Engineer: The target is a 2Fe-2S ferredoxin-type domain-containing protein from Acidobacteriota: MIEIEICGETHQVPENNELLRCFQFLSMENISLGDFCWNGDCANCQVWLETENSEKPALSCRTKVAEKMKIVRMAEEIRI

The starting binder is a 112-residue nanobody: EVQLVESGGGLVQAGGSLRLSCVASGISISRRLIAWYRQPPGNERDWVATINDKGPEYADSVKGRFTVSRDNAKNTLYLQMNSLEPEDTATYYCWDALYDIWGQGTLVTVSS

Computed backbone of the complex, before any changes:
């Protein structure tokens, strides 16, 4: 289990997973039933990660989770 | 093979305009998350603008001056840069989120 921050709230999530799977761990029903492609062809899983100077976009279905990762905002399709 | 190729960079005076192009091959850029980044001399790459199927978004430093768009028929991403400032001097890269692939970059130099 590793710690990440999602929109200002700290969560413990399984390591060695894509971020969208970590969201599924936190909110199984909403993520499993959500309108996600899980293969990067759409942007419904898009998040914004904090960087040193600003923020950057990422696809949570293609992004490996990391310790102390900070998600500053998310696509509205992501309901945790 | 997936490739992104940027072009359109050059030397421009402050207040001027440039239009950058990113031609994609081996992938379709339609409906995907694709973005422009820039790397100022001696600094890390910074996100500039992104576009997906819901439209464009911009970093605060370029909002109102830069416009990202794409031509799906030409499989090409564009960055229209207006009101250029010396701080905009950088190598500009396009980036595809699905494959985590970068182009070679195109240099933009804004002189005062």
């Amino acid at each position: 289990m590793i710690e990440i921050e999602i929109c200002g709230e700290t969560h413990q999530v399984p390591e060695n997973n894509e971020l969208l799977r970590c969201f599924q761990f936190l909110s199984m029903e909403n993520i499993s039933l959500g309108d996600f492609c899980w293969n990067g062809d759409c942007a419904n899983c898009q998040v914004w990660l904090e960087t040193e100077n600003s923020e950057k976009p990422a696809l949570s279905c293609r992004t490996k989770v990391a310790e102390k990762m900070k998600i500053v905002r998310m696509a509205e399709e992501i309901r945790i | 093979e997936v490739q992104l190729v940027e072009s359109g960079g050059g030397l421009v005076q402050a207040g001027g305009s440039l239009r950058l192009s990113c031609v994609a091959s081996g992938i379709s850029i339609s409906r995907r998350l694709i973005a422009w980044y820039r790397q100022p001399p001696g600094n890390e790459r910074d996100w500039v603008a992104t576009i997906n199927d819901k439209g464009p978004e911009y970093a605060d430093s370029v909002k109102g001056r830069f416009t990202v768009s794409r031509d799906n028929a030409k499989n090409t991403l564009y960055l229209q840069m207006n009101s250029l400032e010396p701080e905009d001097t950088a190598t500009y890269y396009c980036w595809d989120a699905l494959y985590d692939i970068w182009g070679q970059g195109t240099l933009v130099t804004v002189s005062s």

Where do they meet?

Analyst: The nanobody covers a patch of strands and neighbouring loops. Target W48, P57 and L59 offer nonpolar surface, while target D41, R62, R73 and E77 supply charges. Numbering runs sequentially along each chain, with no antibody scheme. All structures and outcomes here are computed predictions, with no binding measured.

Engineer: The first trial is T50I/E57K, in CDR2. Both original residues rest against target W48, and binder E57 forms a salt bridge with target R73. I need a binder at least as good as the parent, our best design so far. Is this one predicted to clear that bar?

Analyst: No, it falls far short, with no reliable placement on the target. Lysine facing target R73 would plausibly be repelled, but the two substitutions cannot be judged separately.

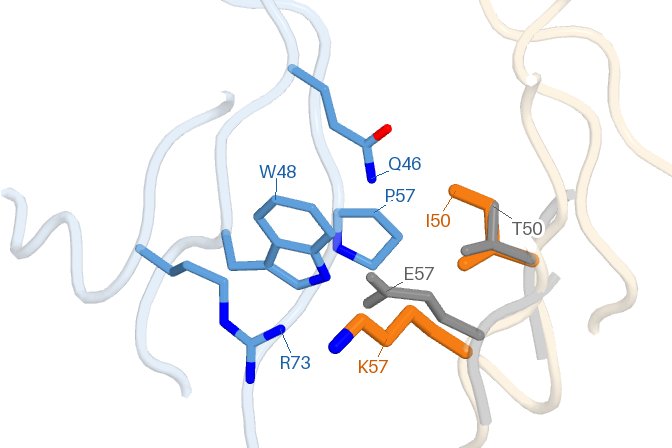
Binder T50I/E57K near target Q46, W48, P57 and R73, with old side chains gray, new ones orange and target residues blue. Only one of the repeated predictions is pictured each time, with dashes for its possible hydrogen bonds; only those that persist from model to model count as bonds in the text.

Engineer: Imagine L33I/N52I/L98N, one substitution in each CDR. Binder L33 lies against target Q46, P57, A58 and L59. Binder N52 touches target A43 and hydrogen-bonds to Q46. Binder L98 meets target G40 and R62, its backbone bonding to the latter. How would predicted affinity compare?

Analyst: It is much lower than the parent's. No dependable complex emerges, so the contacts cannot say which substitution is responsible.

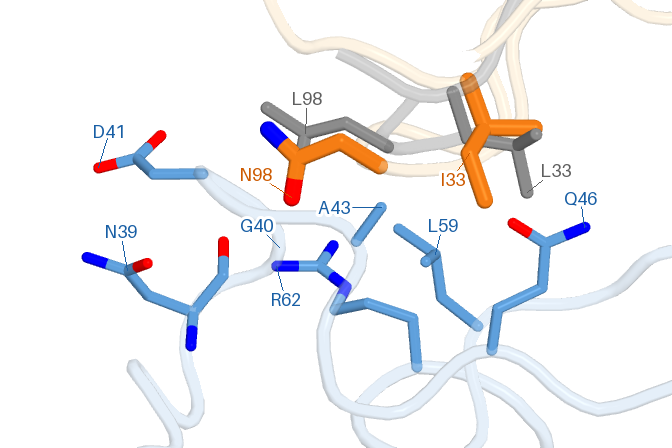
Binder L98N and L33I with target N39, G40, D41, A43, Q46, L59 and R62.

Engineer: N52W alone replaces that asparagine beside target A43 and Q46. Does it outperform the parent in modelled binding?

Analyst: No, it underperforms badly, and its position on the target is uncertain. Tryptophan may be too bulky here and unable to reproduce the hydrogen bond to target Q46.

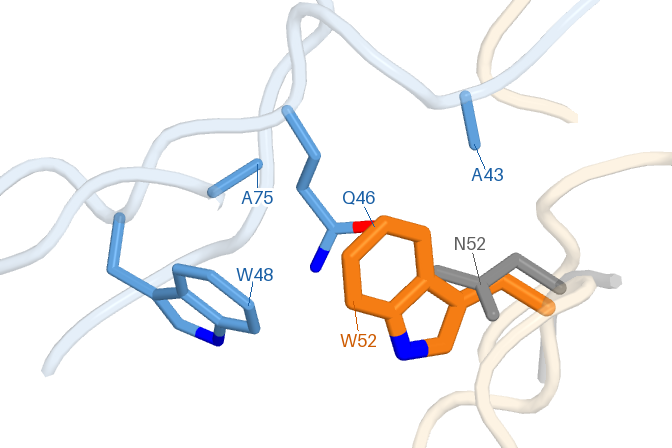
Binder N52W with target A43, Q46, W48 and A75.

Engineer: L98N alone changes the CDR3 leucine lying against target G40 and R62. Does it lose predicted affinity?

Analyst: No, it gains, and becomes the parent. Binder N98 still touches target G40 and hydrogen-bonds to target D41, R62 and the backbone of N39 and G40. This polar loop surface seems to suit an amide better than leucine. That also points to L33I, N52I or both as the trouble in the earlier triple.

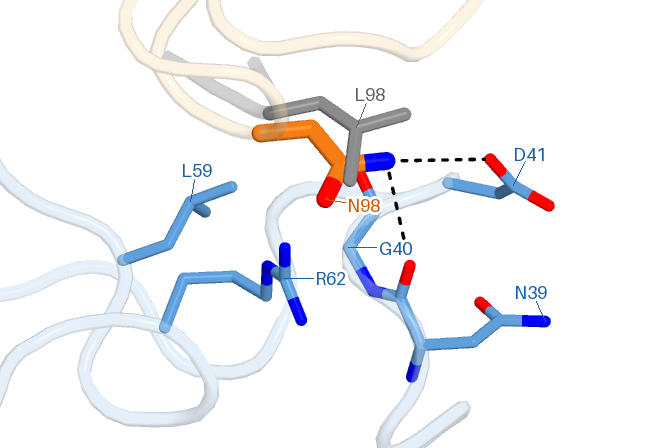
Binder L98N with target N39, G40, D41, L59 and R62.

Engineer: T50V swaps a hydroxyl for a methyl where the binder meets target W48. Is it expected to be at least as good as the new parent?

Analyst: Yes, it roughly matches it, though the parent stays. Binder V50 leans on target P57 instead, while binder L33 loses its contact with that proline. The threonine hydroxyl appears dispensable.

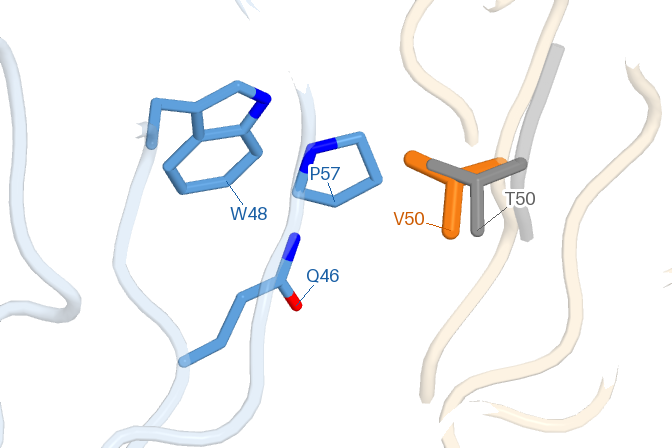
Binder T50V with target Q46, W48 and P57.

Engineer: Consider E57D/N98G. Binder E57 touches target W48 and pairs with R73, and binder N98 makes those hydrogen bonds to the target loops. How would affinity compare?

Analyst: It is predicted to be higher, and both substitutions carry forward. Binder D57 keeps the same partners, G98 makes only a backbone hydrogen bond to target R62, and binder R32 now also packs against target D41. Glycine might let the loops settle together, but neither substitution is isolated, and the contacts do not clearly explain the gain.

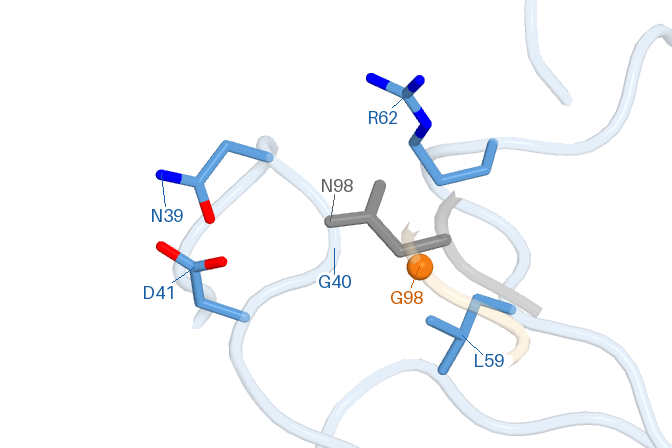
Binder N98G with target N39, G40, D41, L59 and R62.

Engineer: R32V replaces the CDR1 arginine that lies along target D41 and forms a salt bridge with it. Is it predicted to outperform the parent?

Analyst: No, it underperforms by a wide margin. Valine only grazes target G40 and D41. It probably lacks both the reach and the positive charge to engage the aspartate.

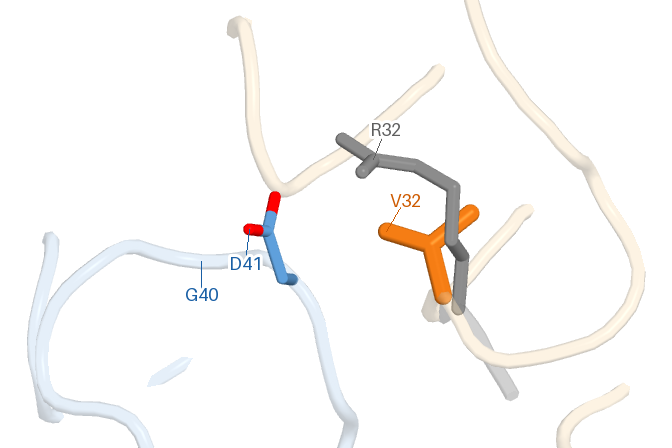
Binder R32V with target G40 and D41.

Engineer: R32K/D57N alters the binder's salt-bridge partners for target D41 and R73, respectively. Does it lose affinity?

Analyst: Yes, the predicted loss is large. Binder K32 still pairs with target D41 and bonds to the G40 backbone, but binder N57 keeps only its contact with target W48. Elsewhere, binder T50 reaches target P57, binder Y99 bonds to target D41, and binder L33 leaves target A58. Losing the bridge to target R73 is a likely cost, though lysine may also be a poor stand-in for arginine.

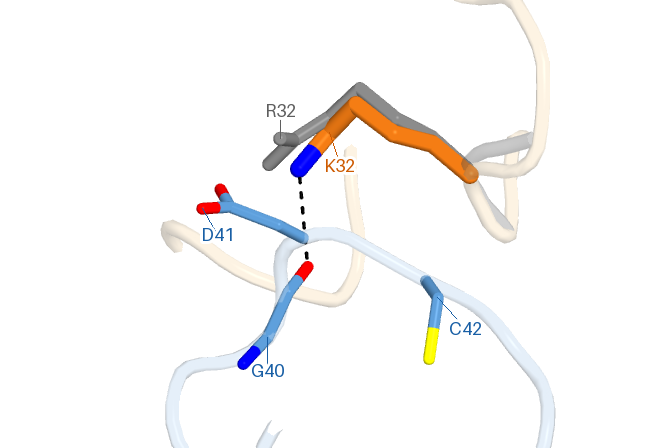
Binder R32K with target G40, D41 and C42.

Engineer: L33V shortens the CDR1 leucine now resting on target Q46, A58 and L59. Does its predicted binding at least equal the parent's?

Analyst: No, it falls short. Valine touches target A43, Q46 and L59 but misses A58. Binder N52 gains contact with target A43, while binder R31 loses its backbone hydrogen bond to that alanine. The shorter, beta-branched side chain may shift how CDR1 sits.

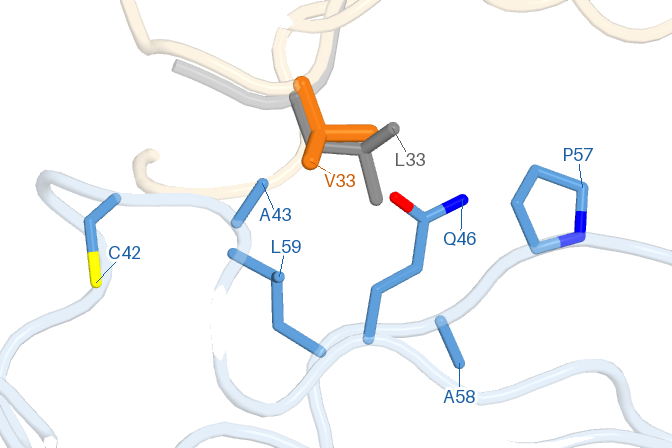
Binder L33V with target A43, Q46, P57, A58 and L59.

Engineer: Suppose the only changes are T50V/D57E. Both current residues touch target W48, and binder D57 pairs with target R73. How would modelled affinity compare?

Analyst: It is roughly unchanged, so the parent stays. Both new residues meet target W48, and the salt bridge persists. Either acidic side chain seems adequate, which hints that N98G drove the earlier gain.

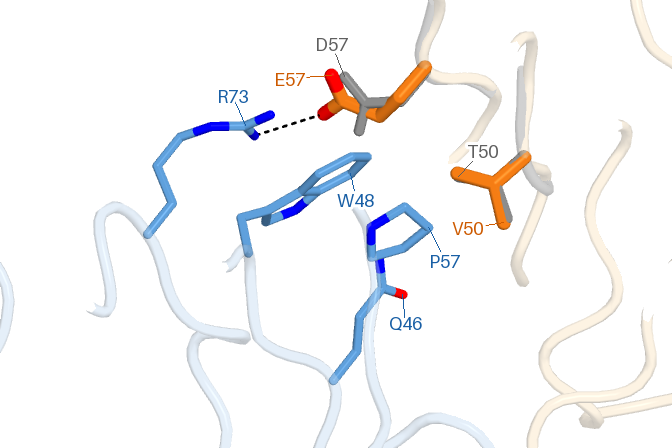
Binder T50V/D57E with target Q46, W48, P57 and R73.

Engineer: Next is R32F/L33K/K54N. Binder R32 pairs with target D41, and binder L33 sits on target Q46, A58 and L59. In CDR2, K54 forms salt bridges with target E76 and E77. Is this variant expected to bind better than the parent?

Analyst: No, it does far worse, with no trustworthy bound arrangement. Removing positive charges that face acids and putting lysine on a largely nonpolar patch could each hurt, but their shares are unknown.

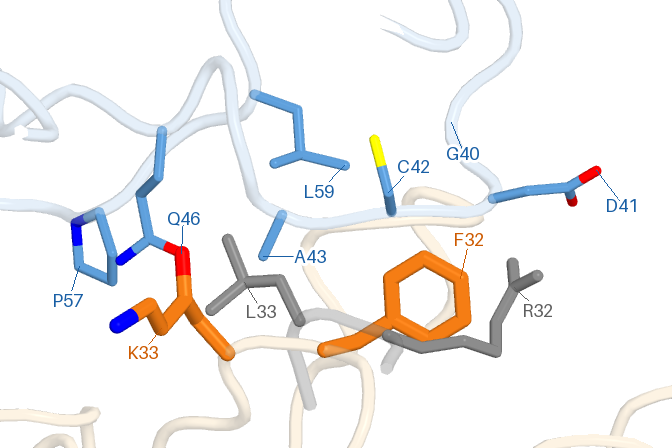
Binder R32F and L33K with target G40, D41, A43, Q46, P57 and L59.

Engineer: R32N/G98S changes the arginine paired with target D41 and the glycine whose backbone bonds to target R62. Is affinity lost?

Analyst: Yes, a great deal in the prediction. Binder S98 keeps that backbone bond and adds packing and a hydrogen bond at target G40, but binder N32 scarcely reaches target G40 and D41. Target A43 again gains binder N52 and loses its bond with binder R31. Given R32V, the missing arginine is the likelier cause.

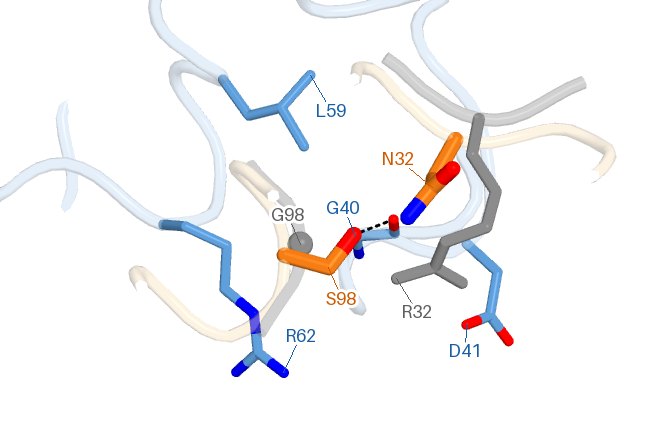
Binder R32N/G98S with target G40, D41, L59 and R62.

Engineer: T50V/D53N/D57E lies wholly in CDR2. Binder T50 and D57 touch target W48, with D57 also bridging to target R73, while binder D53 has no stable partner. Is it predicted to meet the parent's standard?

Analyst: Yes, and it surpasses it, becoming the parent. Binder N53 rests on target A43 and hydrogen-bonds to target N44 and E77, while binder V50 and E57 keep their positions' contacts. Binder L33 trades target A58 for A43, and binder K54 gives up its bridge to target E77. Since T50V/D57E alone is neutral, D53N appears responsible, probably by replacing a negative charge near target E77 with a hydrogen-bond donor.

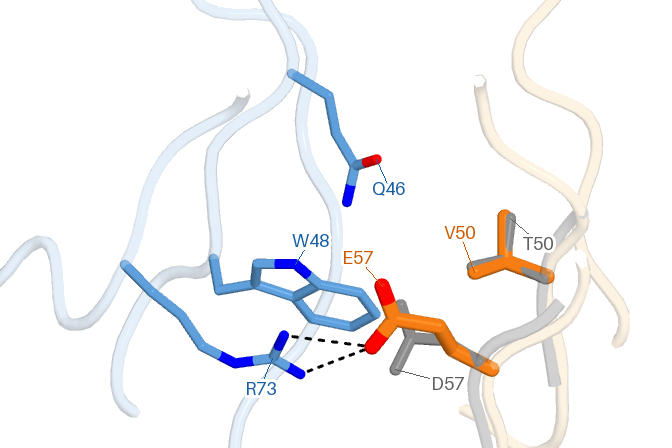
Binder T50V and D57E with target Q46, W48 and R73.

Engineer: Imagine N53Y/E57N/W95L. Binder N53 engages target A43, N44 and E77, binder E57 meets target W48 and R73, and W95 in CDR3 lies against target P57. Where would affinity stand?

Analyst: It is predicted to be far below the parent's, and the nanobody finds no convincing placement. Lost hydrogen bonds, a lost salt bridge and less surface against the proline could all contribute.

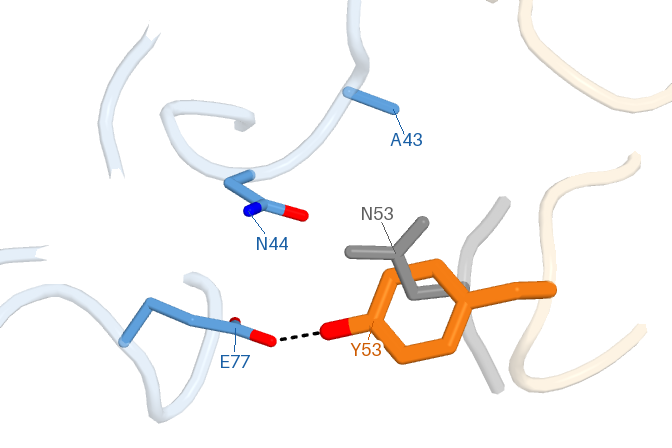
Binder N53Y with target A43, N44 and E77.

Engineer: W95Y/A97F/G98S changes CDR3, where W95 touches target P57, A97 touches target L59 and the G98 backbone bonds to target R62. Does it beat the parent in computed binding?

Analyst: No, it trails far behind. Binder Y95 makes no lasting contact, while F97 spreads over target P57, A58 and L59. Binder S98 keeps the bond to target R62, touches G40 and bonds to the N39 backbone. Binder R32 loses its bond to the target G40 backbone. Losing the tryptophan's packing or crowding the alanine's spot may outweigh the added contacts.

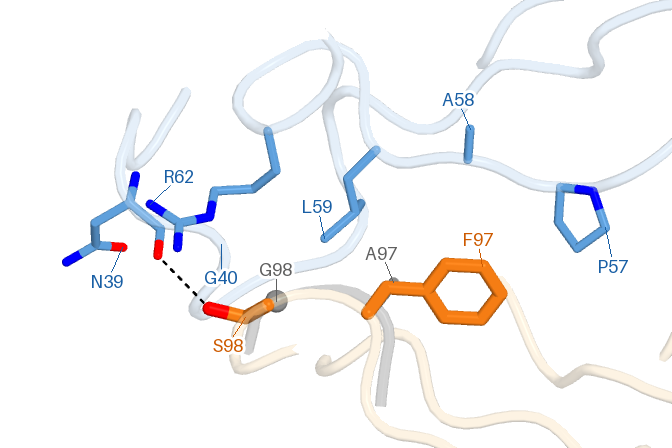
Binder A97F and G98S with target N39, G40, P57, A58, L59 and R62.

Engineer: R32N/A97W replaces the arginine holding target G40 and D41 and the alanine against target L59. Does predicted affinity drop?

Analyst: Yes, steeply, and the complex is too uncertain to read contacts from. This fits the other losses of binder R32, though tryptophan's bulk may add to the damage.

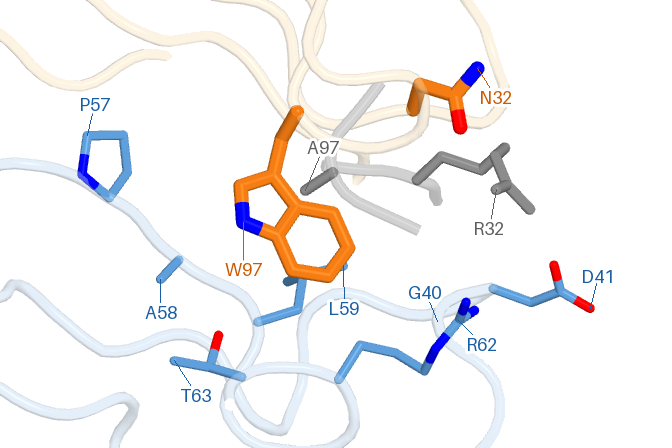
Binder R32N/A97W with target G40, D41, P57, A58, L59 and R62.

Engineer: A97S alone adds a hydroxyl to the alanine touching target L59. Is it predicted to bind at least as well as the parent?

Analyst: No, it falls far short. Serine still touches target L59, and binder N53 loses its packing against target A43. A hydroxyl may be costly to bury against leucine, but these small contact changes do not explain so large a drop.

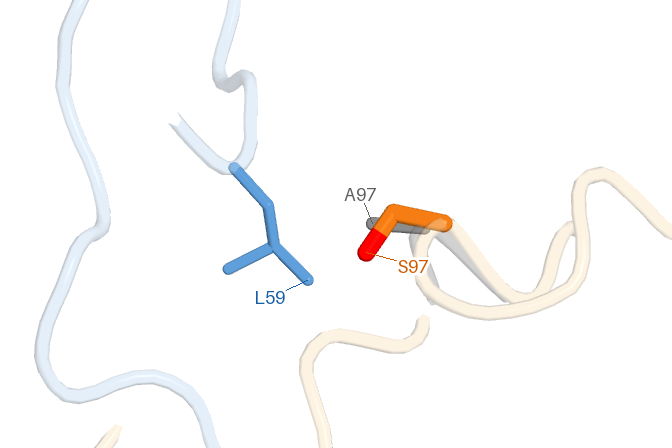
Binder A97S with target L59.

Engineer: Which design is best overall?

Analyst: The parent produced by T50V/D53N/D57E. It differs from the start by T50V/D53N/L98G, since position 57 returns to glutamate. Its interface is confidently modelled, and it is predicted to bind far better than the start. Its sequence is: EVQLVESGGGLVQAGGSLRLSCVASGISISRRLIAWYRQPPGNERDWVAVINNKGPEYADSVKGRFTVSRDNAKNTLYLQMNSLEPEDTATYYCWDAGYDIWGQGTLVTVSS

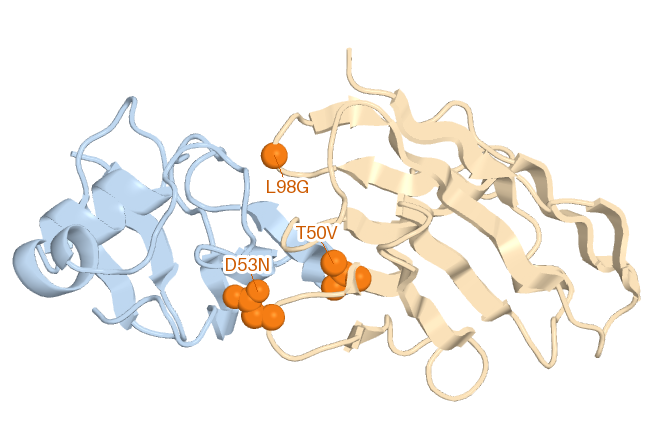
The whole final complex, with the target pale blue, the binder pale orange and side chains that differ from the start as orange spheres.

Engineer: What does this target want from a binder?

Analyst: The predictions favor matched charges around a closely fitted nonpolar patch. On the binder, that means arginine at 32 for target D41 and either acid at 57 for target R73. For packing, they favor leucine at 33 and alanine at 97 against target L59, with threonine or valine at 50 beside target W48. Binder W47 and W95 cover target P57, and binder K54 pairs with target E76, though none of these is tested alone.

Along the polar edges, they favor asparagine at binder 52 for target Q46, and at binder 53 for target N44 and E77. At binder 98, asparagine improves on leucine, and the best design has glycine, bonding to target R62 through its backbone.

They argue against replacing binder R32, shortening L33, putting a bulky ring at 52 or adding a hydroxyl at 97. Removing the acid at 57 and placing aromatics at 97 also look unfavorable, although that evidence comes only from combined substitutions.